Designing a minibinder against a DOD-type homing endonuclease domain

This site posed the problem of covering leucine, isoleucine and valine side chains, spread across helices and strands, while accommodating the lysines and asparagines among them. The target was a DOD-type homing endonuclease domain-containing protein from Candidatus Pacearchaeota archaeon, and the binder had 78 residues and three helices. All structures and binding outcomes here were computed predictions, not measurements.

Target sequence: MKKDVIKSQKELKIISINNKWIFTKAKFGPSKPTRIPLLIDEELAFFVAAIIGDGHLRKNKLQISIEISNKKLLESIKKMCKKLFNRKFNIHKIKKREGKKQTYNLIIDSKAIYNLLNIVFKIKKGKKSNIVKVPKIILKSNKSIKASFLIGIMMTEGGKRRRGIGLSTSSKQLWKDLIKIFSDIGIKVLKDKWIYKKYKKEYYGISFKREFLYIIMRECQSGQMGQILDSYFLK

Starting binder: MEFSDEEIDRLLRSARRENGLPPLSEEELREFRRLFREVEEGARAERLSRNQLRFIADVSYALVESGFELEDDDRRRR

A model of the two together, with the target as the first chain:
Amino acid sequence: MKKDVIKSQKELKIISINNKWIFTKAKFGPSKPTRIPLLIDEELAFFVAAIIGDGHLRKNKLQISIEISNKKLLESIKKMCKKLFNRKFNIHKIKKREGKKQTYNLIIDSKAIYNLLNIVFKIKKGKKSNIVKVPKIILKSNKSIKASFLIGIMMTEGGKRRRGIGLSTSSKQLWKDLIKIFSDIGIKVLKDKWIYKKYKKEYYGISFKREFLYIIMRECQSGQMGQILDSYFLK
Amino acid sequence: MEFSDEEIDRLLRSARRENGLPPLSEEELREFRRLFREVEEGARAERLSRNQLRFIADVSYALVESGFELEDDDRRRR
């Protein structure tokens, strides 16, 4: 089970540990260490939710790609990467396709962050929109962490509806998990599902009254996350 | 009152098993217990929940499973 010397040249090194973080360095990577949080907090939960909503773990590289049209949200995620991991990643403008919104891409190229998401949070490699789920460790977390996770999901998958706020997913398991989280934080939701006849593809929806956003904001202890939610849904 | 060494070992083994990973050696268990104790000691006045303890175990192990090598090569020769 031991790796030979050639394989070890690409491995992570732990260079220090304290009560909040593990500091790691890739053998052929940036000079500044990448830190990995040892505790789940609201920022990590939001970040994980954003990856689940609009990101993916590339199969052939140790990269996470997040492509969205909301540049302001992507700038927030970039700032969170600095706070969470001591890493700065760049946002790239994607060549606009005819008839499509302008999008931007954040590439996170870190073995440590990739493995955190893949191994600990169980986010599968590739684009797996129909099989995503809420990580078990988030489901077992307290209300403030769950609320921050919801904010991240709503910023990536959510939108205004005629009856308030809604989100939809092609993943039945994510749908069930989110309903449980809404219930855990005291929000009554309307549930919905439908089939697109062309491809026999099932979609699942959640909607709730706009004023229930204040419950999410109250449960999330971070003022910054609450402001993100407020700016996109209440203003 | 803290979690006993047995409770910590049980959490570490459970987290590893749930991730489909091979059992920890006694040396690995000792090192992870030390990390767990350091994080718990440094956590404000609050005791860590079982969920947070499992997260610590999962994060620590994810770095090892990524092919992390200690700077001291003695462990590789055992």

Each variant was made from the working design, meaning the best binder so far. All changes refer to binder residues.

1. Asp72Glu + Asp74Val + Arg75Glu altered the binder's tail, where none of these residues had a lasting target contact. Predicted binding was reduced. The variant could not be placed reliably, and the original contacts offered no explanation.

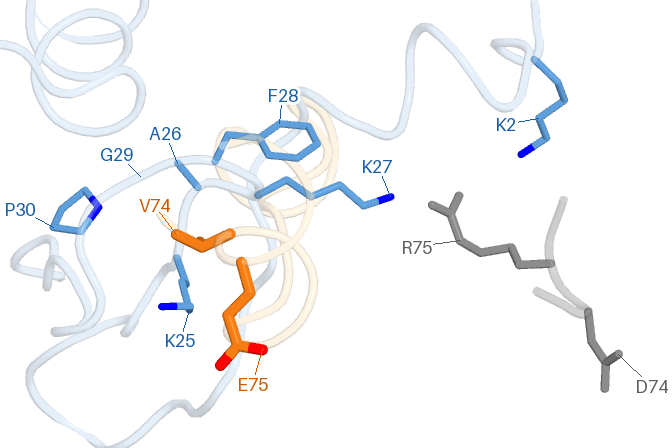
Arg75Glu and Asp74Val overlaid on the starting pose, with old side chains gray, new ones orange, and target residues, including Lys25, Lys27 and Phe28, blue. Dashes in these pictures mark polar contacts in a single prediction; the text counts only contacts that most of the models share.

2. Asn19Leu + Glu38Lys + Arg76Val replaced an asparagine hydrogen-bonded to target Lys122, a glutamate grazing target Asn19, and a free tail arginine. This was a far poorer predicted binder. No dependable pose emerged, and this variant alone could not show which change was responsible.

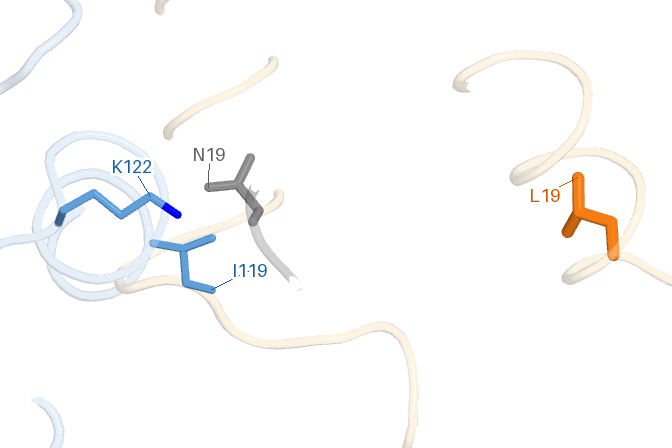
Asn19Leu overlaid on the starting pose beside target Ile119 and Lys122.

3. Leu63Trp + Phe68Tyr + Arg76Tyr changed the free Arg76 and two contact residues: Leu63 lay against target Ile14, Ile22 and Thr24, and Phe68 against target Leu12, Lys13 and Ile14. The combination was predicted to destabilize the complex. Its pose was uncertain, perhaps because larger side chains fitted poorly against these strands.

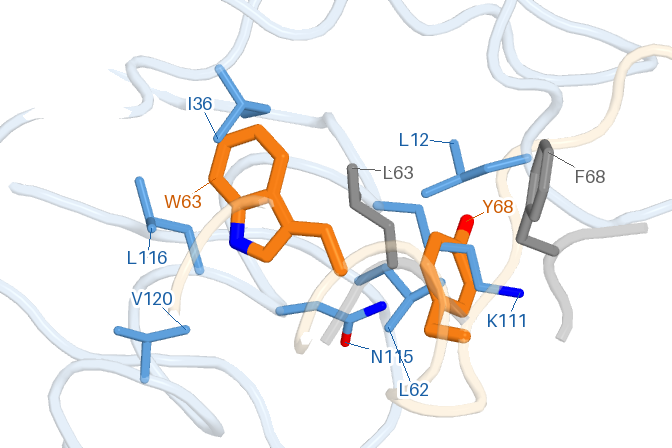
Leu63Trp and Phe68Tyr overlaid on the starting pose near target Leu12, Ile36 and Leu116.

4. Asn19Leu + Asp58Gln + Arg77Leu replaced the asparagine bonded to target Lys122, an aspartate resting on target Val120, and a free arginine. Predicted binding was greatly improved, and this became the working design. Leu19 packed against target Ile119 and Val120, Gln58 stayed on that valine, and Leu77 brushed target Ser16. Target Lys122 now bonded to the backbone of binder Glu18. Leucine plausibly buried hydrophobic surface while the lysine kept a partner, although no change was isolated.

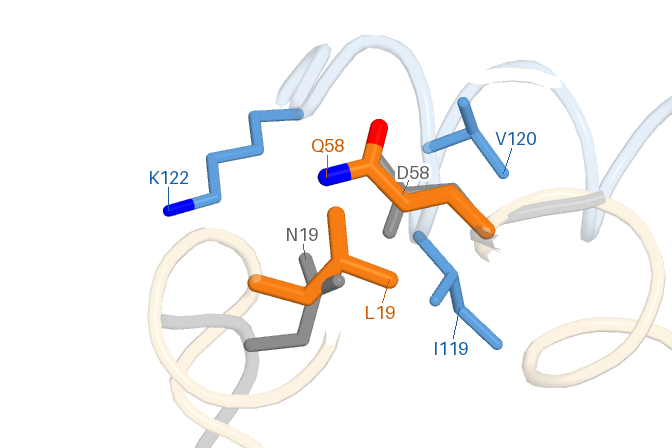
Asn19Leu and Asp58Gln with target Ile119, Val120 and Lys122.

5. Ala45Leu + Arg76Val changed two loop residues without persistent target contacts. The result was a better predicted binder, and both changes were kept. Neither new residue found a steady partner, so contacts did not explain the gain. With Asn19Leu and Arg76Val both accepted, Glu38Lys became the likeliest liability in variant 2.

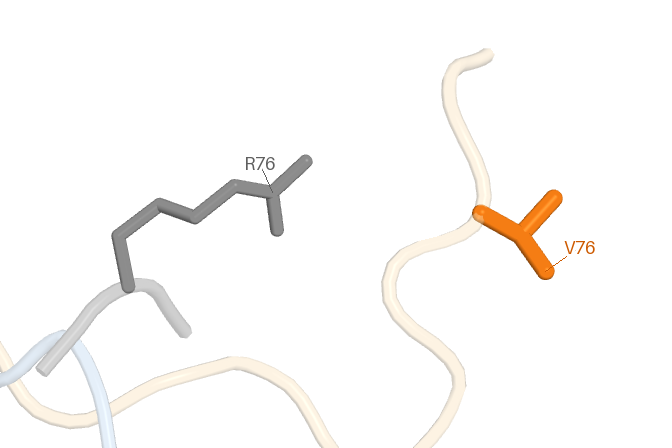
Arg76Val, with the earlier binder overlaid on the new pose and no target residue nearby.

6. Glu28Gln + Ser60Asp altered a noncontacting glutamate and a serine that skimmed target Ile22. Predicted binding was sharply reduced. No reliable pose was found; a carboxylate beside isoleucine may have been costly to strip of water.

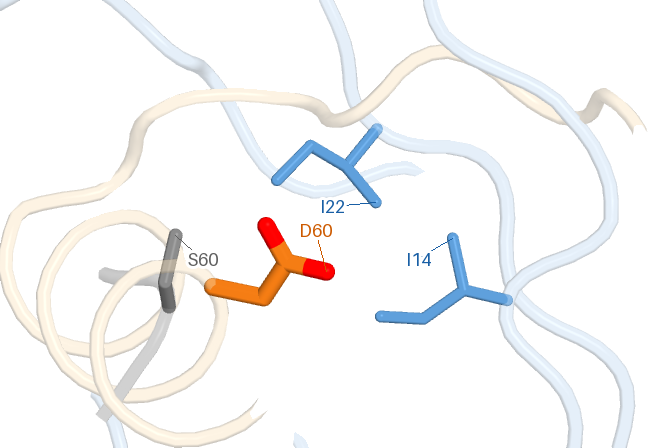
Ser60Asp overlaid on the working pose near target Ile14 and Ile22.

7. Glu28Leu + Leu35Ile + Ala62Phe replaced the same glutamate, a leucine just reaching target Ile17, and an alanine against target Ile119. The variant was a poorer predicted binder. Ile35 packed against target Ile17, and Phe62 spread across target Gln9, Asn115, Leu116, Ile119 and Val120. However, the binder shifted and its Glu18 lost a salt bridge to target Lys140. The ring may have gained its contacts by displacing the helix.

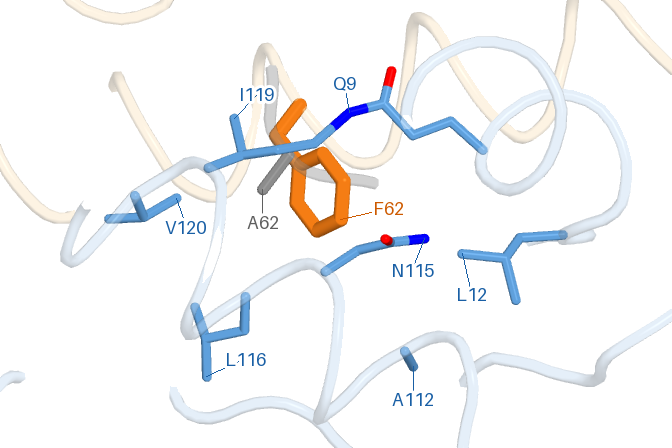
Ala62Phe among target Gln9, Asn115, Leu116, Ile119 and Val120.

8. Glu28Val + Glu69Met removed two negative charges, of which only Glu69 reached the target, lightly, at its Gln9. The pair was predicted to destabilize the complex strongly. Neither replacement made steady contact, the pose moved, and the salt bridge to target Lys140 disappeared. Every variant that changed Glu28 fared worse, so its charge may have suited this lysine-rich target, but it was never changed alone.

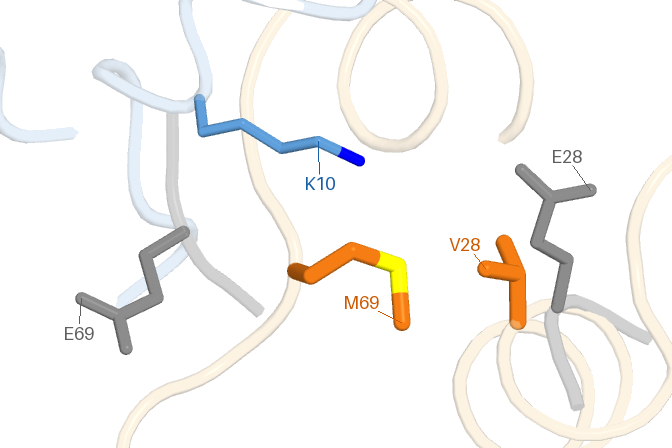
Glu69Met and Glu28Val with target Lys10, the earlier binder overlaid on the new pose.

9. Phe55Leu + Glu71Leu changed a free tail glutamate and a helix 3 phenylalanine nestled among target Leu38, Leu39, Ile40, Leu44, Leu116, Val120, Phe121 and Ile137. Predicted binding was greatly reduced. The binder had no trustworthy placement, probably because leucine underfilled this hydrophobic pocket.

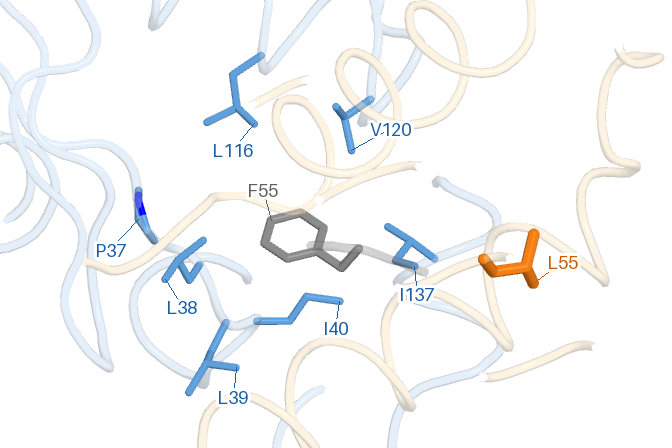
Phe55Leu overlaid on the working pose among target Leu38, Ile40, Val120 and Ile137.

10. Phe55Met + Ala62Gly replaced that same pocket ring and the alanine against target Ile119. A much poorer predicted binder resulted, without a dependable pose. Flexible methionine may have been no substitute for a broad, rigid ring, and glycine could also have loosened the helix.

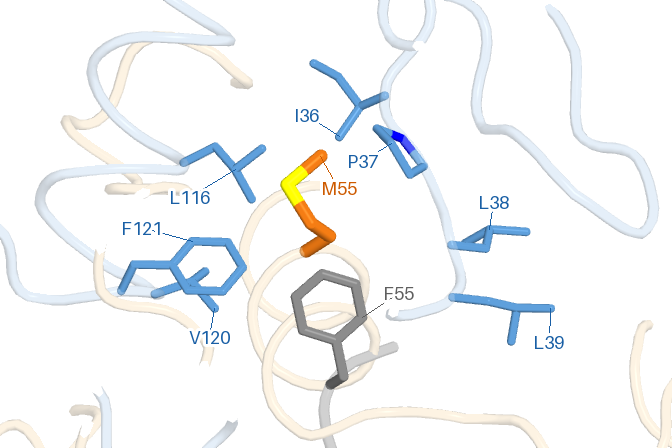
Phe55Met overlaid on the working pose among target Leu38, Leu116, Val120 and Phe121.

11. Gly42Val + Phe68Val changed residues that by now only grazed target Asn19 and Leu12, respectively. The pair was predicted to stabilize the complex and joined the working design. Val42 met target Ile17 and Asn18, while Val68 met target Leu12 and Ile14. Binder Leu35 also reached target Ile14, and binder Ser66 bonded to the backbone of target Lys111. Compact branched side chains apparently suited these strands, though either change could have supplied the gain.

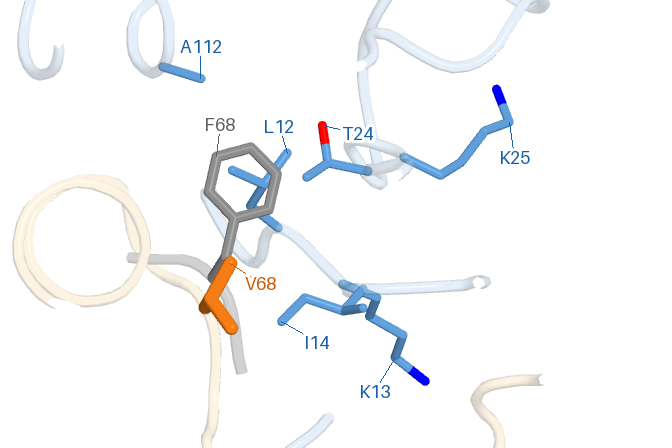
Phe68Val beside target Leu12, Lys13 and Ile14.

12. Glu18Ala + Ile56Ser replaced the salt-bridge partner of target Lys140 and an isoleucine lying on target Leu38. Predicted binding was severely reduced. In a shifted pose, Ala18 touched target Ile119, while Ser56 touched target Ile15 and bonded to the backbone of target Leu38. These contacts seemingly could not repay the lost charge pair and hydrophobic packing.

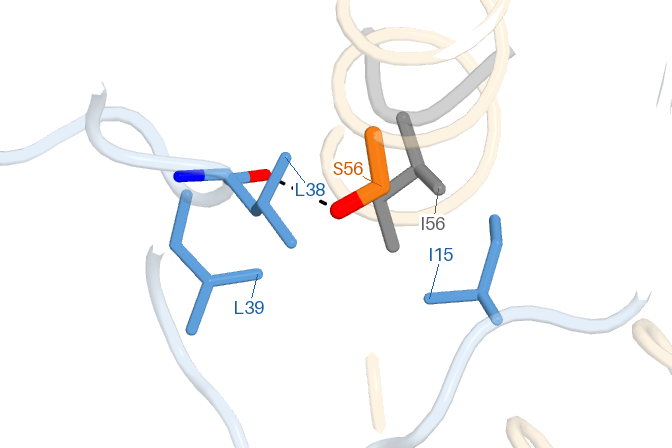
Ile56Ser with target Ile15, Leu38 and Leu39.

13. Leu21Gly + Arg44Asp + Asp74Val changed three loop residues, of which only Leu21 had a steady partner, target Ile119. This was a far poorer predicted binder, and its placement was uncertain. Glycine may have uncovered the isoleucine and slackened the loop, although the charge changes could have contributed.

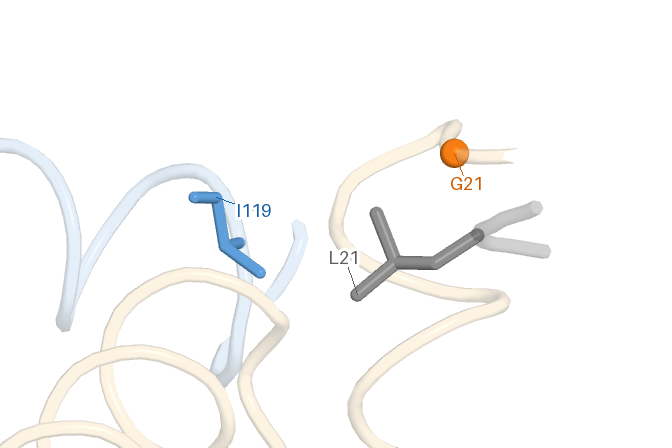
Leu21Gly overlaid on the working pose beside target Ile119.

14. Phe36Trp + Ile56Ser altered a noncontacting phenylalanine and the isoleucine on target Leu38. Strong destabilization was predicted. Ser56 still touched that leucine and Trp36 found no partner, but the binder moved, its Leu19 leaving target Val120 and its Leu35 leaving target Ile14. The same losses in variant 12 suggested that position 56 needed hydrophobic bulk.

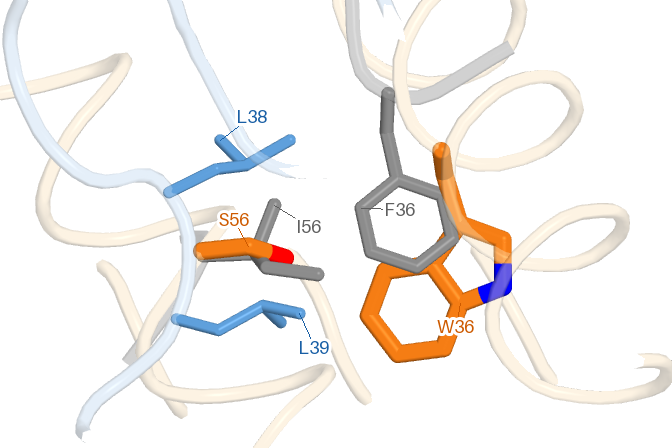
Ile56Ser and Phe36Trp with target Leu38 and Leu39.

15. Arg13Glu + Arg75Glu reversed two charges: Arg13 in helix 1 had no lasting target contact, and Arg75 brushed target Ile15 and Ser16. Predicted binding was greatly reduced. Glu75 reached target Lys59 in a shifted pose, and binder Val42 lost target Ile17. The old contacts did not account for so large an effect.

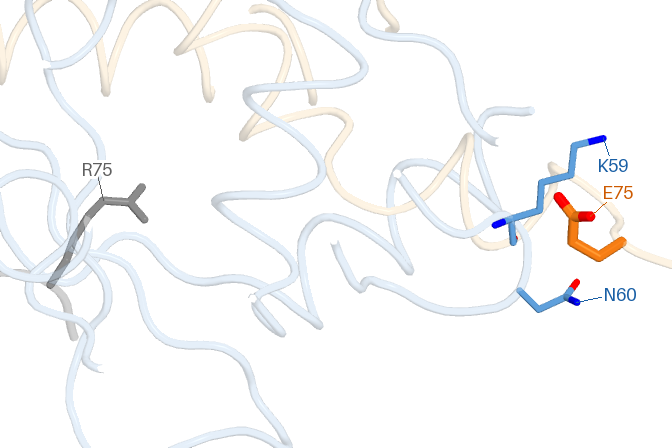
Arg75Glu near target Lys59 and Asn60, the earlier binder overlaid on the new pose.

16. Ser4Thr + Arg75Glu changed a free serine and the same arginine near target Ile15 and Ser16. Predicted binding was essentially unchanged, and the working design stayed as it was. Neither new residue held a target contact. The tolerance of Arg75Glu here pointed to Arg13Glu in variant 15, perhaps acting through the binder's own structure.

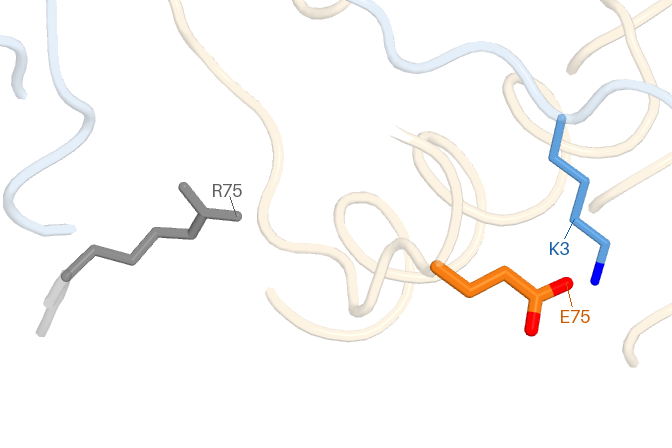
Arg75Glu near target Lys3, the earlier binder overlaid on the new pose.

17. Asn51Ser + Ser66Phe changed opposite ends of helix 3. Asn51 hydrogen-bonded to target Ser141 and the backbone of target Ile137, and Ser66 to target Asn115 and the backbone of target Lys111. The variant was a much poorer predicted binder. The pose shifted, Ser51 only skimmed target Ile137 and Lys140, and Phe66 bonded to target Lys111 through its own backbone. Losing side-chain hydrogen bonds at both ends probably let the helix slip.

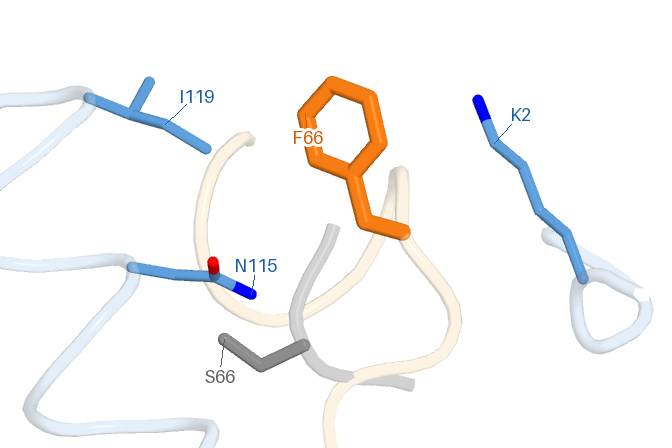
Ser66Phe near target Lys2, Asn115 and Ile119, the earlier binder overlaid on the new pose.

The best design was variant 11, a far better predicted binder than the start, with a confidently modelled interface. It carried Asn19Leu + Gly42Val + Ala45Leu + Asp58Gln + Phe68Val + Arg76Val + Arg77Leu.

Final binder: MEFSDEEIDRLLRSARRELGLPPLSEEELREFRRLFREVEEVARLERLSRNQLRFIAQVSYALVESGVELEDDDRVLR

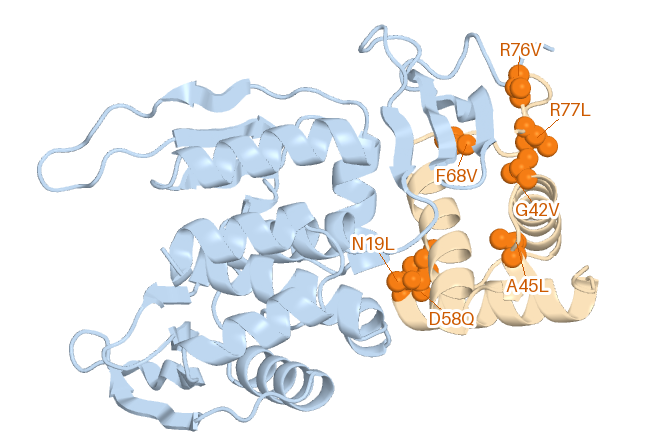
The final complex, with the target pale blue, the binder pale orange, and side chains differing from the start as orange spheres.

The predictions favored a hydrophobic center, with an aromatic ring at binder position 55 filling the pocket and isoleucine at 56 covering target Leu38. Around it, they favored leucines at 19 and 21 against target Ile119, and compact valines at 42 and 68 against the strands. Polar binder residues appeared to hold the alignment: Asn51 and Ser66 through hydrogen bonds, and Glu18 through its charge pair with target Lys140.

Because changes came in groups, these preferences remained inferences. The predictions argued against shrinking binder positions 21, 55 or 56, placing large rings at 62, 63 or 66, and putting a negative charge at 60. They also favored keeping the original charges at 13, 28 and 38, despite little or no direct contact there.